# Reading an Antibody Interface: Substitutions against UPF0235 Protein DBY20_04795

## The molecules

The target is UPF0235 protein DBY20_04795, from Coriobacteriia; the chain shown may be one domain of it.

Target sequence: MRLPVHVTPKSGRAEVIGWREGADGQRELEVKVKAAPEKGKATKEAVALIASFFDVPKSSVTCVRGETSRHKMFEVPDSTSVDI

The binder is an antibody Fv, with a heavy-chain domain (HC) and a light-chain domain (LC).

Starting binder, HC then LC: VH: EVQLEESGGGLVTPGGSLRLSCAASGYTFSDYRMSWVRQTPEKRLEWVAFIKYDGSTKSYPDTVKGRFTISRDDAKNTLYLQMSSLQSEDTAMYYCTRMDPIGEDYWGRGTTLTVSS VL: QAVVTQESALTTSPGETVTLTCRSSTGAITNSVNVNWVQEKPDHLFTGLIGAKGLREAGVPVRFSGSLIGGKAALTITGAQTEDEAIYFCALWYDYRWVFGGGTKLTVL

In silico complex, binder last:
Amino acid sequence: MRLPVHVTPKSGRAEVIGWREGADGQRELEVKVKAAPEKGKATKEAVALIASFFDVPKSSVTCVRGETSRHKMFEVPDSTSVDI
Amino acid sequence: EVQLEESGGGLVTPGGSLRLSCAASGYTFSDYRMSWVRQTPEKRLEWVAFIKYDGSTKSYPDTVKGRFTISRDDAKNTLYLQMSSLQSEDTAMYYCTRMDPIGEDYWGRGTTLTVSS
Amino acid sequence: QAVVTQESALTTSPGETVTLTCRSSTGAITNSVNVNWVQEKPDHLFTGLIGAKGLREAGVPVRFSGSLIGGKAALTITGAQTEDEAIYFCALWYDYRWVFGGGTKLTVL
Repeated sequence: MRLPVHVTPKSGRAEVIGWREGADGQRELEVKVKAAPEKGKATKEAVALIASFFDVPKSSVTCVRGETSRHKMFEVPDSTSVDI
Repeated sequence: EVQLEESGGGLVTPGGSLRLSCAASGYTFSDYRMSWVRQTPEKRLEWVAFIKYDGSTKSYPDTVKGRFTISRDDAKNTLYLQMSSLQSEDTAMYYCTRMDPIGEDYWGRGTTLTVSS
Repeated sequence: QAVVTQESALTTSPGETVTLTCRSSTGAITNSVNVNWVQEKPDHLFTGLIGAKGLREAGVPVRFSGSLIGGKAALTITGAQTEDEAIYFCALWYDYRWVFGGGTKLTVL
């Protein structure tokens, strides 16, 4: 599934903040990372943080748009684990 | 502002067919998975159809499988529900939803289907 | 098929803490199960409250919280308000299906 995220780089700590609503009424998950925005470092840290927070494999989380923007789109697993 | 507007509800006799439409605005429709959910006269919510953002996966409960078809037209920002072989148990308010387990939930105001002789 | 069960009705008072529960017939609801909470107000106004990992949806008051308690999903309203009088549904997402609970009518007197 697609997950819209606002990534704030150069933060004091890495954390998932929560959903925020922008001025146009669009909603993004606010995420803070320590990394600088350059060379995909912020994106790489955001992938790891999102995977850890939602308890999914890091390889299942990819940035599909906005790699050079604070407004990023991620692909994450569509369904909960089917482990029974 | 995300807005979902359902249309096409009405009165249908048993065995009839009807197509519901949902006009989506305020977001990139082609990025998001969509569902149809109905509320029965007894106030129960029942999920009736799911479609992935690219249309590659569709799913239905057994109660409507083979009778209902979900589809999407990304160029028109429109979600559809084609219903056939309608029965009195299909009488409900039908909602267009953008529901994600890890995302934000958006609901339309619904459109009424009544199946009656 | 999973059956999702909620309390039919609960009554609380303004300022009180109330907890609504959501149980699956197939077993305990674990951290791997995504649970959404939805509020219905008159006339047919549905609002998402809580999603995965207990994240509040944007604009939802902080008095609403989602958790897991004893193998059930829980919605806790800390300091209930008269405007919280509504019907509350839980919904489970698994195997490309949404399964709704029967809904809890919360009365605030």

Residues are numbered sequentially along each chain shown, not by an antibody scheme. All structures and binding effects below come from computation; plausible as they are, none has been measured.

## The site

The target offers a mixed surface. Its first strand supplies Met1, Arg2, Leu3 and Pro4, and a helix supplies the aromatic pair Phe53 and Phe54. Trp19 and Arg27 lie on neighboring strands, and a loop from Asp78 to Ile84 closes one side.

In the starting model, HC Asp31 forms salt bridges with target Arg2 and Arg65, HC Ile102 sits among Met1, Leu3, Phe54 and Val76, and HC Glu104 pairs with Arg27. LC Lys53 and Leu55 cover the two phenylalanines, while LC CDR3 meets the loop. Each step below applies its substitutions to the best design so far.

## 1. HC Asp31 and LC Leu55

Asparagine in place of HC Asp31 (CDR-H1), with tyrosine in place of LC Leu55 (CDR-L2) — predicted effect: strongly unfavorable for binding. The starting design stays the best design so far.

Asp31 begins with salt bridges to target Arg2 and Arg65 and contact with Met73; Leu55 rests on Phe53 and Phe54. The model finds no trustworthy placement for the variant, so its new contacts cannot be read. Asparagine has no charge to offer the two arginines, which may contribute, but the tyrosine could be equally responsible.

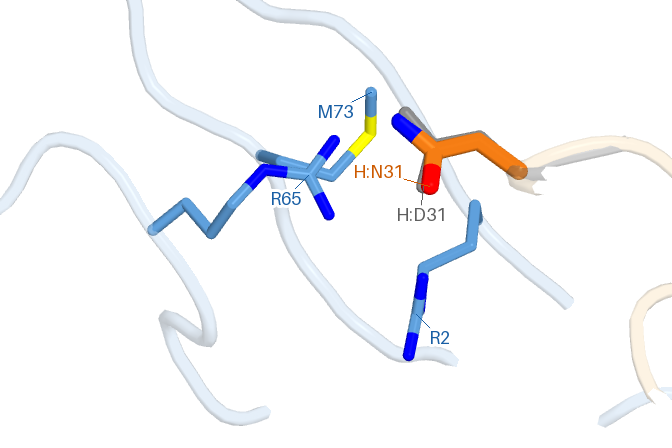
HC asparagine in place of Asp31 (orange; old side chain gray), laid onto the earlier design's pose, near target Arg2, Arg65 and Met73 (blue). These views use one predicted model apiece and draw its polar contacts as dashes; the discussion ignores those that don't recur across predictions.

## 2. HC Asp31 and LC Glu57

Once asparagine replaces HC Asp31 and leucine replaces LC Glu57 (CDR-L2), binding to the target is expected to decrease relative to the best design so far, which is kept.

This time the pose is readable. Asn31 keeps a hydrogen bond to and contact with target Arg2, but both salt bridges are gone. Leu57 gains contact with Trp19, where Glu57 makes only marginal contact. Elsewhere, HC Tyr32 leaves Pro4, and HC Tyr53 loses its packing on Arg2 and Glu75. The likely reason is lost charge pairing at position 31, although the two substitutions are not separated.

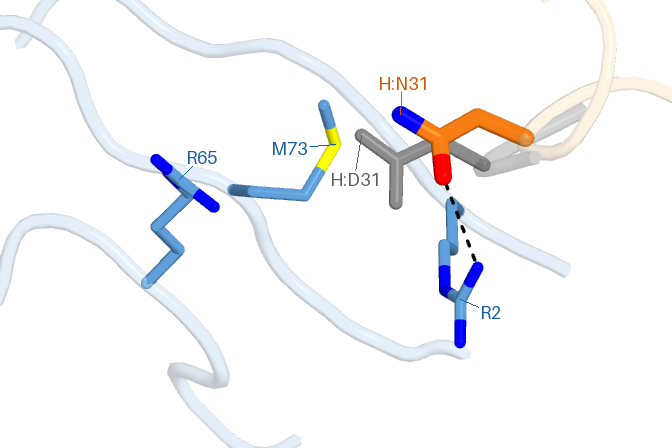
HC asparagine in place of Asp31, with target Arg2, Arg65 and Met73.

## 3. HC Tyr53 and HC Tyr106

If tryptophan is introduced in place of HC Tyr53 (CDR-H2) and phenylalanine in place of HC Tyr106 (CDR-H3), predicted binding stays about the same. The best design so far does not change.

Tyr53 packs on target Arg2 and Glu75 and hydrogen-bonds to Glu75; Trp53 keeps only the Arg2 contact. Phe106 still packs on Arg27 but loses tyrosine's hydrogen bond to it. HC Glu104 also loses its hydrogen bond to Trp19. Both new residues are aromatic, which may be why contact with the arginines survives.

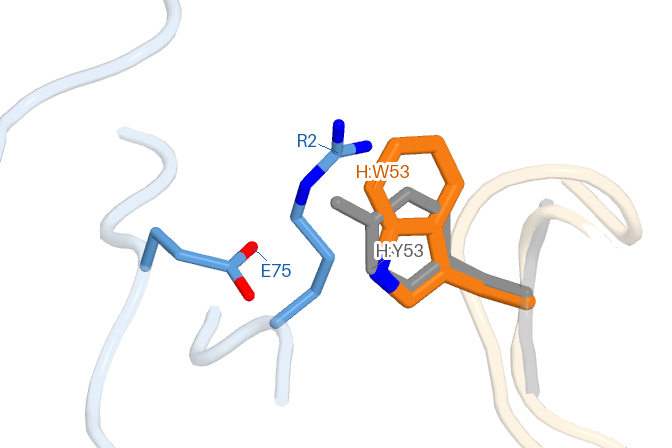
HC tryptophan in place of Tyr53, with target Arg2 and Glu75.

## 4. LC Lys53 and LC Asp95

Isoleucine in place of LC Lys53 (CDR-L2), with tyrosine in place of LC Asp95 (CDR-L3) — predicted effect: strongly unfavorable for binding. Neither is carried forward.

Lys53 lies against target Phe53 and Phe54, and the backbone of Asp95 hydrogen-bonds to Ser79. The variant has no reliable pose, so no replacement contacts can be described. Tyrosine is much larger than aspartate, and crowding near the loop is one possible cause; the model does not show which substitution does the harm.

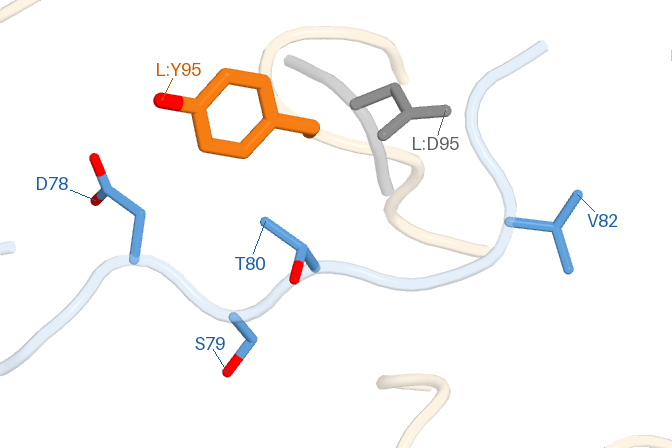
LC tyrosine in place of Asp95, with target Asp78, Ser79, Thr80 and Val82.

## 5. HC Gly103 and LC Tyr94

Once lysine replaces HC Gly103 (CDR-H3) and valine replaces LC Tyr94 (CDR-L3), binding is expected to decrease greatly relative to the best design so far, which remains in place.

Neither original residue does much: Gly103 comes only marginally near target Trp19, and Tyr94 only marginally near Ser79. The variant again lacks a dependable pose. Lysine brings both bulk and charge to a spot where glycine has no side chain, a plausible source of trouble, but the contacts cannot confirm it.

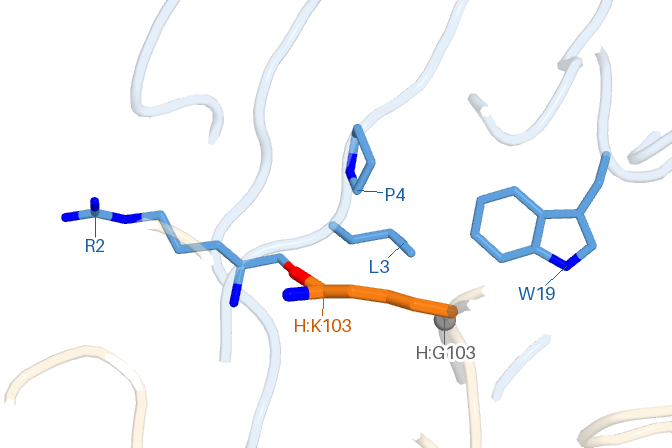
HC lysine in place of Gly103, with target Arg2, Leu3, Pro4 and Trp19.

## 6. HC Tyr32 and HC Tyr53

If isoleucine is introduced in place of HC Tyr32 (CDR-H1) and proline in place of HC Tyr53 (CDR-H2), binding to the target is predicted to weaken greatly. The best design so far is unchanged.

Tyr32 packs on target Pro4. Tyr53 packs on Arg2 and Glu75 and hydrogen-bonds to Glu75. With both substitutions the model reaches no credible pose. Two aromatic residues disappear at once from the edge of the first strand, which may matter, but their shares cannot be told apart.

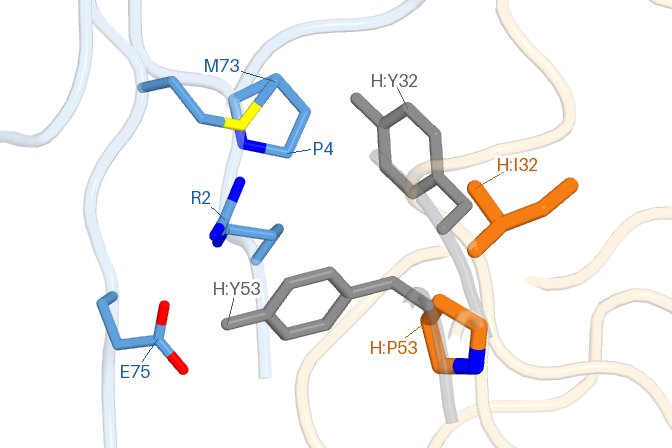
HC proline in place of Tyr53 and isoleucine in place of Tyr32, with target Arg2, Pro4, Met73 and Glu75.

## 7. HC Gly103 and HC Glu104

Leucine in place of HC Gly103, with arginine in place of HC Glu104 (both CDR-H3) — predicted effect: neutral for binding. The best design so far stands.

Glu104 starts with a salt bridge to target Arg27 and a hydrogen bond to Trp19. Arg104 instead forms a salt bridge with Glu21, though it now sits close to the like-charged Arg27. Leu103 packs on Met1, Pro4 and Gln26. The pose shifts: HC Tyr27 and Thr28 gain contacts with Asp24, while HC Tyr32, Pro101 and Ile102 each lose one on the first strand. The new charge pair with Glu21 may offset the lost one.

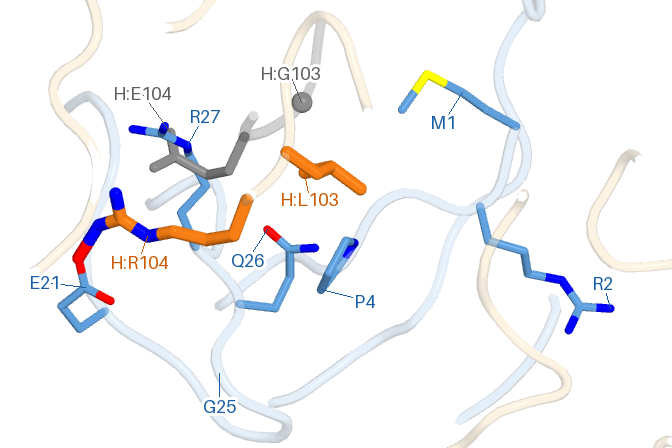
HC arginine in place of Glu104 and leucine in place of Gly103, with target Met1, Arg2, Pro4, Glu21, Gly25, Gln26 and Arg27.

## 8. LC Leu55 and LC Tyr96

Once methionine replaces LC Leu55 (CDR-L2) and phenylalanine replaces LC Tyr96 (CDR-L3), binding is expected to stay level with the best design so far, which is retained.

Met55 still covers target Phe53 and Phe54 and adds Leu29. Phe96 packs on Asp78 just as Tyr96 does. LC Val33 gains contact with Ile84, and HC Glu104 loses its hydrogen bond to Trp19. Both exchanges are conservative in size and character, which fits the small predicted effect.

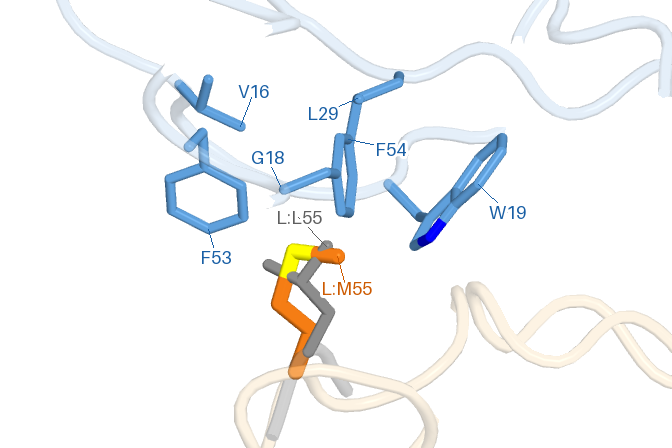
LC methionine in place of Leu55, with target Val16, Gly18, Trp19, Leu29, Phe53 and Phe54.

## 9. HC Asp105 and LC Asn34

If phenylalanine is introduced in place of HC Asp105 (CDR-H3) and histidine in place of LC Asn34 (CDR-L1), binding to the target is predicted to improve greatly. Both substitutions are carried forward in the new best design so far.

Position 105 has no steady target contact before or after. His34 gains a hydrogen bond to target Ser79, where Asn34 only brushes Thr80. HC Tyr53 now hydrogen-bonds to the backbone of Met1 and Arg2, and HC Tyr32 moves from Pro4 to Arg2. Against this, Glu104 loses its hydrogen bond to Trp19 and Tyr106 its packing on Arg27. These modest exchanges do not explain so large a gain.

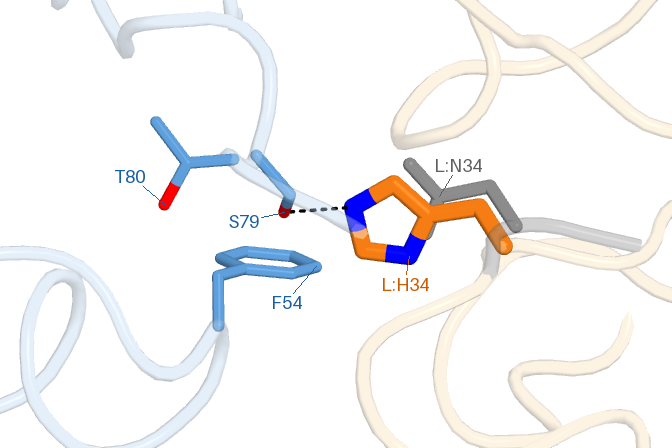
LC histidine in place of Asn34, with target Phe54, Ser79 and Thr80.

## 10. HC Tyr106 and LC Ala58

Glutamine in place of HC Tyr106 (CDR-H3), with leucine in place of LC Ala58 (CDR-L2) — predicted effect: unfavorable for binding. The design from step 9 stays the best so far.

Tyr106 now has only slight contact with target Arg27, and Gln106 has none that lasts. Leu58 keeps Ala58's contacts with Trp19, Arg20 and Arg27 and adds Glu21. Yet the pose shifts: HC Lys52 gains a salt bridge with Asp78, while HC Tyr53 loses its hydrogen bonds to the backbone of Met1 and Arg2. Leucine's extra bulk may drive the shift, so more local contact need not mean better predicted binding.

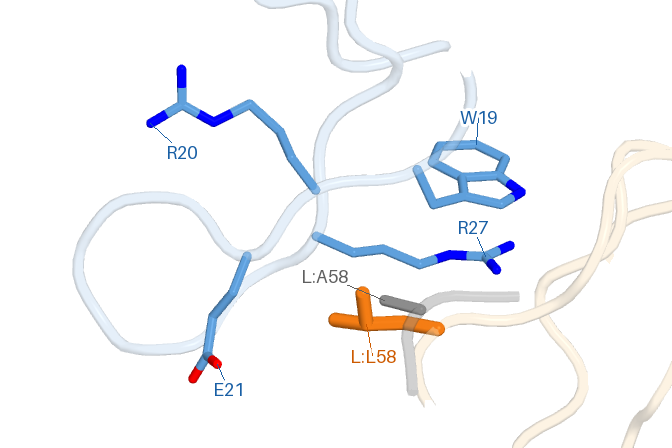
LC leucine in place of Ala58, with target Trp19, Arg20, Glu21 and Arg27.

## 11. HC Asp31 and LC Tyr94

Once serine replaces HC Asp31 (CDR-H1) and arginine replaces LC Tyr94 (CDR-L3), binding is expected to decrease greatly relative to the best design so far, which is kept.

Asp31 holds salt bridges to target Arg2 and Arg65, plus a backbone hydrogen bond to Arg2. Tyr94 packs on Ile84. No convincing pose emerges for the variant. Serine, like asparagine before it, has no charge to pair with the arginines, a likely but unisolated factor.

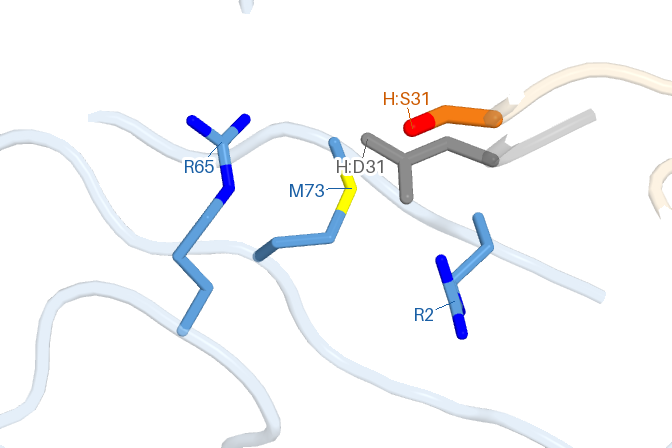
HC serine in place of Asp31, with target Arg2, Arg65 and Met73.

## 12. HC Asp100 and LC Lys53

If glutamate is introduced in place of HC Asp100 (CDR-H3) and aspartate in place of LC Lys53 (CDR-L2), binding to the target is predicted to weaken. Neither substitution is kept.

Asp100 packs on target Met1; Glu100 merely grazes Gln26. LC Asp53 abandons Phe53 and Phe54 for Trp19 and Val82, and forms a salt bridge with Arg27. The whole pose is different. The reversed charge at LC position 53 probably favors Arg27, at the cost of covering the aromatic pair.

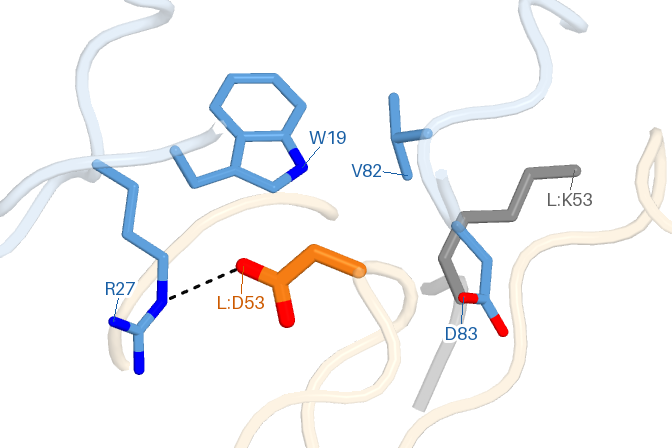
LC aspartate in place of Lys53, with the old binder laid onto the new pose and target Trp19, Arg27, Val82 and Asp83 drawn.

## 13. HC Glu104 and LC Leu92

Leucine in place of HC Glu104 (CDR-H3), with aspartate in place of LC Leu92 (CDR-L3) — predicted effect: unfavorable for binding. The best design so far remains that of step 9.

Glu104 packs on target Trp19 and Arg27 and forms a salt bridge with Arg27; Leu104 has no steady contact. Asp92 still packs on Ile84. The pose shifts, and HC Tyr53 again loses its hydrogen bonds to the first strand's backbone as HC Lys52 pairs with Asp78. Uncharged leucine cannot replace the salt bridge, whereas the arginine of step 7 finds Glu21 instead.

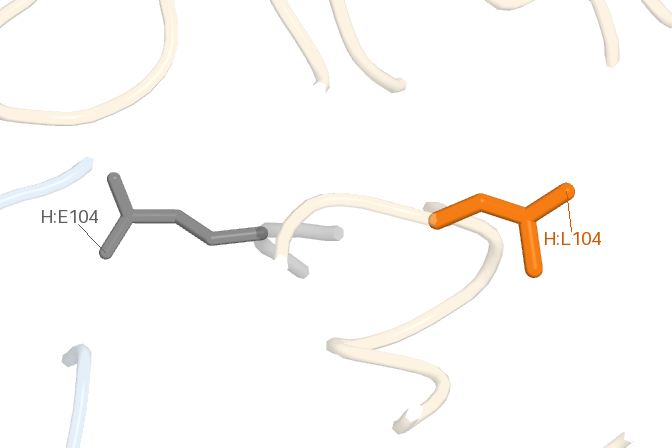
HC leucine in place of Glu104, with the old binder laid onto the new pose; no target residue is close enough to be drawn.

## 14. HC Tyr32 and LC Tyr96

Once histidine replaces HC Tyr32 (CDR-H1) and phenylalanine replaces LC Tyr96 (CDR-L3), binding is expected to decrease greatly relative to the best design so far, which is unchanged.

Tyr32 packs on target Arg2, but His32 turns to Pro4. Phe96 packs on Asp78, and HC Tyr106 regains Arg27. The losses are HC Tyr53's hydrogen bonds to the backbone of Met1 and Arg2, and LC Ala2's contact with Ile84. Weaker engagement of the first strand may contribute, though it hardly accounts for the size of the drop.

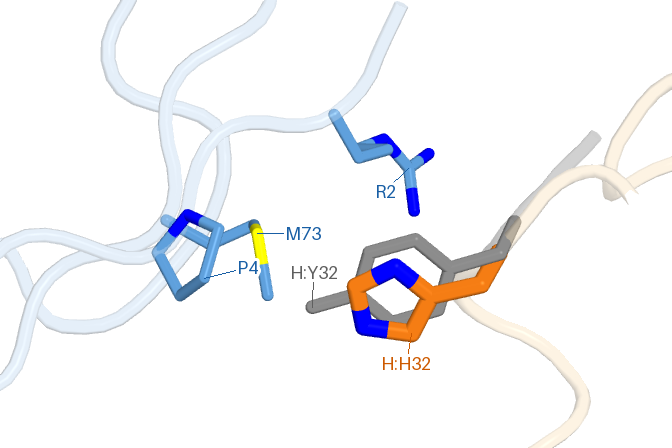
HC histidine in place of Tyr32, with target Arg2, Pro4 and Met73.

## 15. HC Tyr53 and LC His34

If asparagine is introduced in place of both HC Tyr53 (CDR-H2) and LC His34 (CDR-L1), binding to the target is predicted to improve. Both are carried forward, which returns LC position 34 to its starting residue.

Tyr53 packs on target Arg2 and Glu75, with hydrogen bonds to Glu75 and to the backbone of Met1 and Arg2. Asn53 scarcely reaches Arg2. LC Asn34 keeps histidine's hydrogen bond to Ser79. LC Tyr94 gains Val82 and LC Val99 gains Ile84, while HC Tyr32 loses Arg2. On balance HC contacts are given up, so the contacts do not explain the gain.

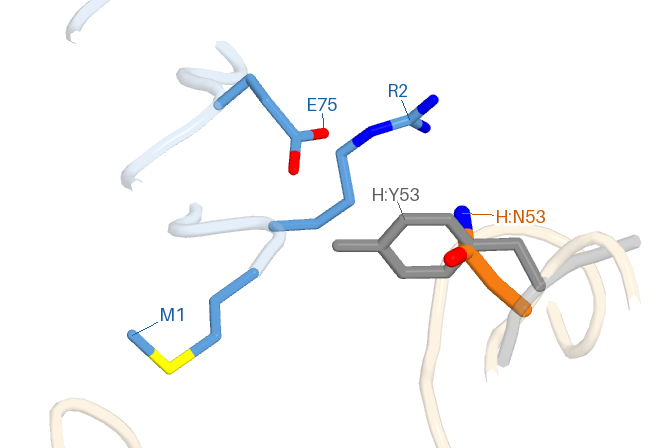
HC asparagine in place of Tyr53, with target Met1, Arg2 and Glu75.

## 16. HC Asp100 and HC Gly103

Tyrosine in place of HC Asp100, with proline in place of HC Gly103 (both CDR-H3) — predicted effect: strongly unfavorable for binding. The design from step 15 remains the best so far.

Tyr100 still packs on target Met1, and Pro103 has no steady contact. HC Ile102 and LC Leu55 gain Trp19, but Ile102 loses Val76, HC Glu104 loses its packing on Trp19, and LC Ala2 loses Ile84. Both new side chains are larger than the old, which may disturb the loop; the contact changes alone look too small for such a drop.

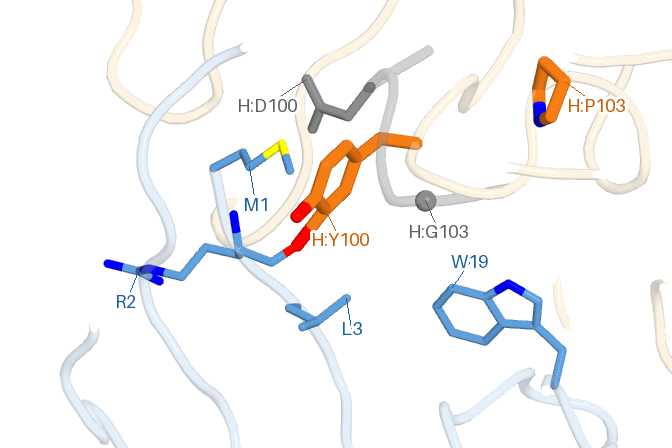
HC tyrosine in place of Asp100 and proline in place of Gly103, with target Met1, Arg2, Leu3 and Trp19.

## 17. HC Ile102 and LC Leu55

Once alanine replaces HC Ile102 (CDR-H3) and methionine replaces LC Leu55 (CDR-L2), binding is expected to decrease relative to the best design so far.

Ile102 fills a hydrophobic patch of target Met1, Leu3, Phe54 and Val76; Ala102 keeps only Met1 and Phe54, plus a backbone hydrogen bond to Trp19. Met55 retains Leu55's contacts and adds Trp19. LC Ala2, Ala52 and Val99 lose contacts, and HC Asp100 comes close to the like-charged Asp78. Alanine's smaller size is the likelier problem, since methionine at LC position 55 is neutral in step 8, though with a different partner and background.

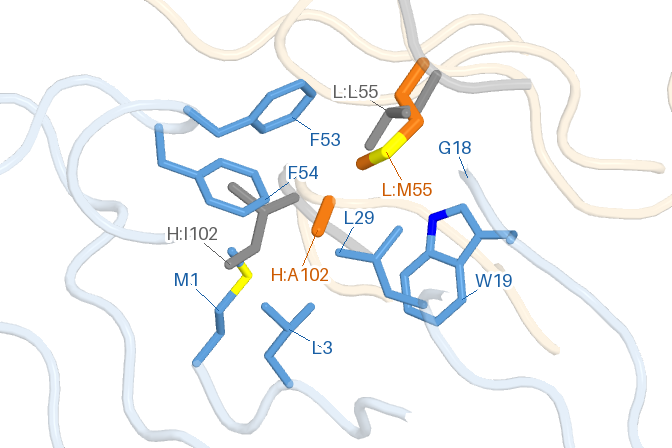
LC methionine in place of Leu55 and HC alanine in place of Ile102, with target Met1, Leu3, Gly18, Trp19, Leu29, Phe53 and Phe54.

## The final design

The overall best is the design from step 15, predicted to bind far better than the start. It differs from the start at just two positions: HC asparagine in place of Tyr53 and HC phenylalanine in place of Asp105.

Final binder, HC then LC: VH: EVQLEESGGGLVTPGGSLRLSCAASGYTFSDYRMSWVRQTPEKRLEWVAFIKNDGSTKSYPDTVKGRFTISRDDAKNTLYLQMSSLQSEDTAMYYCTRMDPIGEFYWGRGTTLTVSS VL: QAVVTQESALTTSPGETVTLTCRSSTGAITNSVNVNWVQEKPDHLFTGLIGAKGLREAGVPVRFSGSLIGGKAALTITGAQTEDEAIYFCALWYDYRWVFGGGTKLTVL

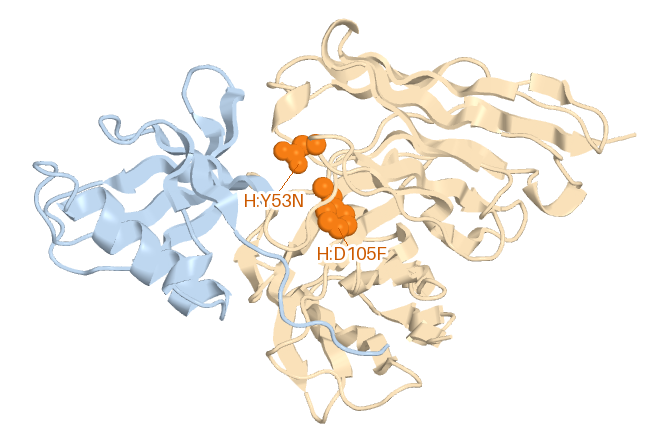
The whole final complex, target pale blue and binder pale orange, with the side chains that differ from the start as orange spheres.

## What this target wants from a binder

The predictions favor a negative charge at HC position 31, facing target Arg2 and Arg65: all three variants that remove it fare worse, though always with a second substitution. They also favor a branched hydrophobic residue at HC position 102, filling the patch around Met1, Leu3, Phe54 and Val76. At HC position 104, a charged side chain with an opposite partner seems to serve best: glutamate pairs with Arg27, arginine can turn to Glu21, and leucine finds neither.

On the light chain, Lys53 and Leu55 cover Phe53 and Phe54. Both replacements of Lys53 accompany losses, while methionine appears tolerable at position 55. Asn34 reaches Ser79, and Tyr94 meets the loop near Ile84.

The predictions advise caution at HC Tyr32 and HC Asp100, where every replacement accompanies a loss, and against lysine or proline at HC Gly103. HC position 53 is more permissive: tryptophan is neutral and asparagine accompanies a gain, but proline accompanies a large loss. HC Phe105 belongs to the final design without touching the target steadily, a reminder that contacts alone do not explain every predicted gain. Because substitutions come in pairs, these lessons are leads to test one at a time.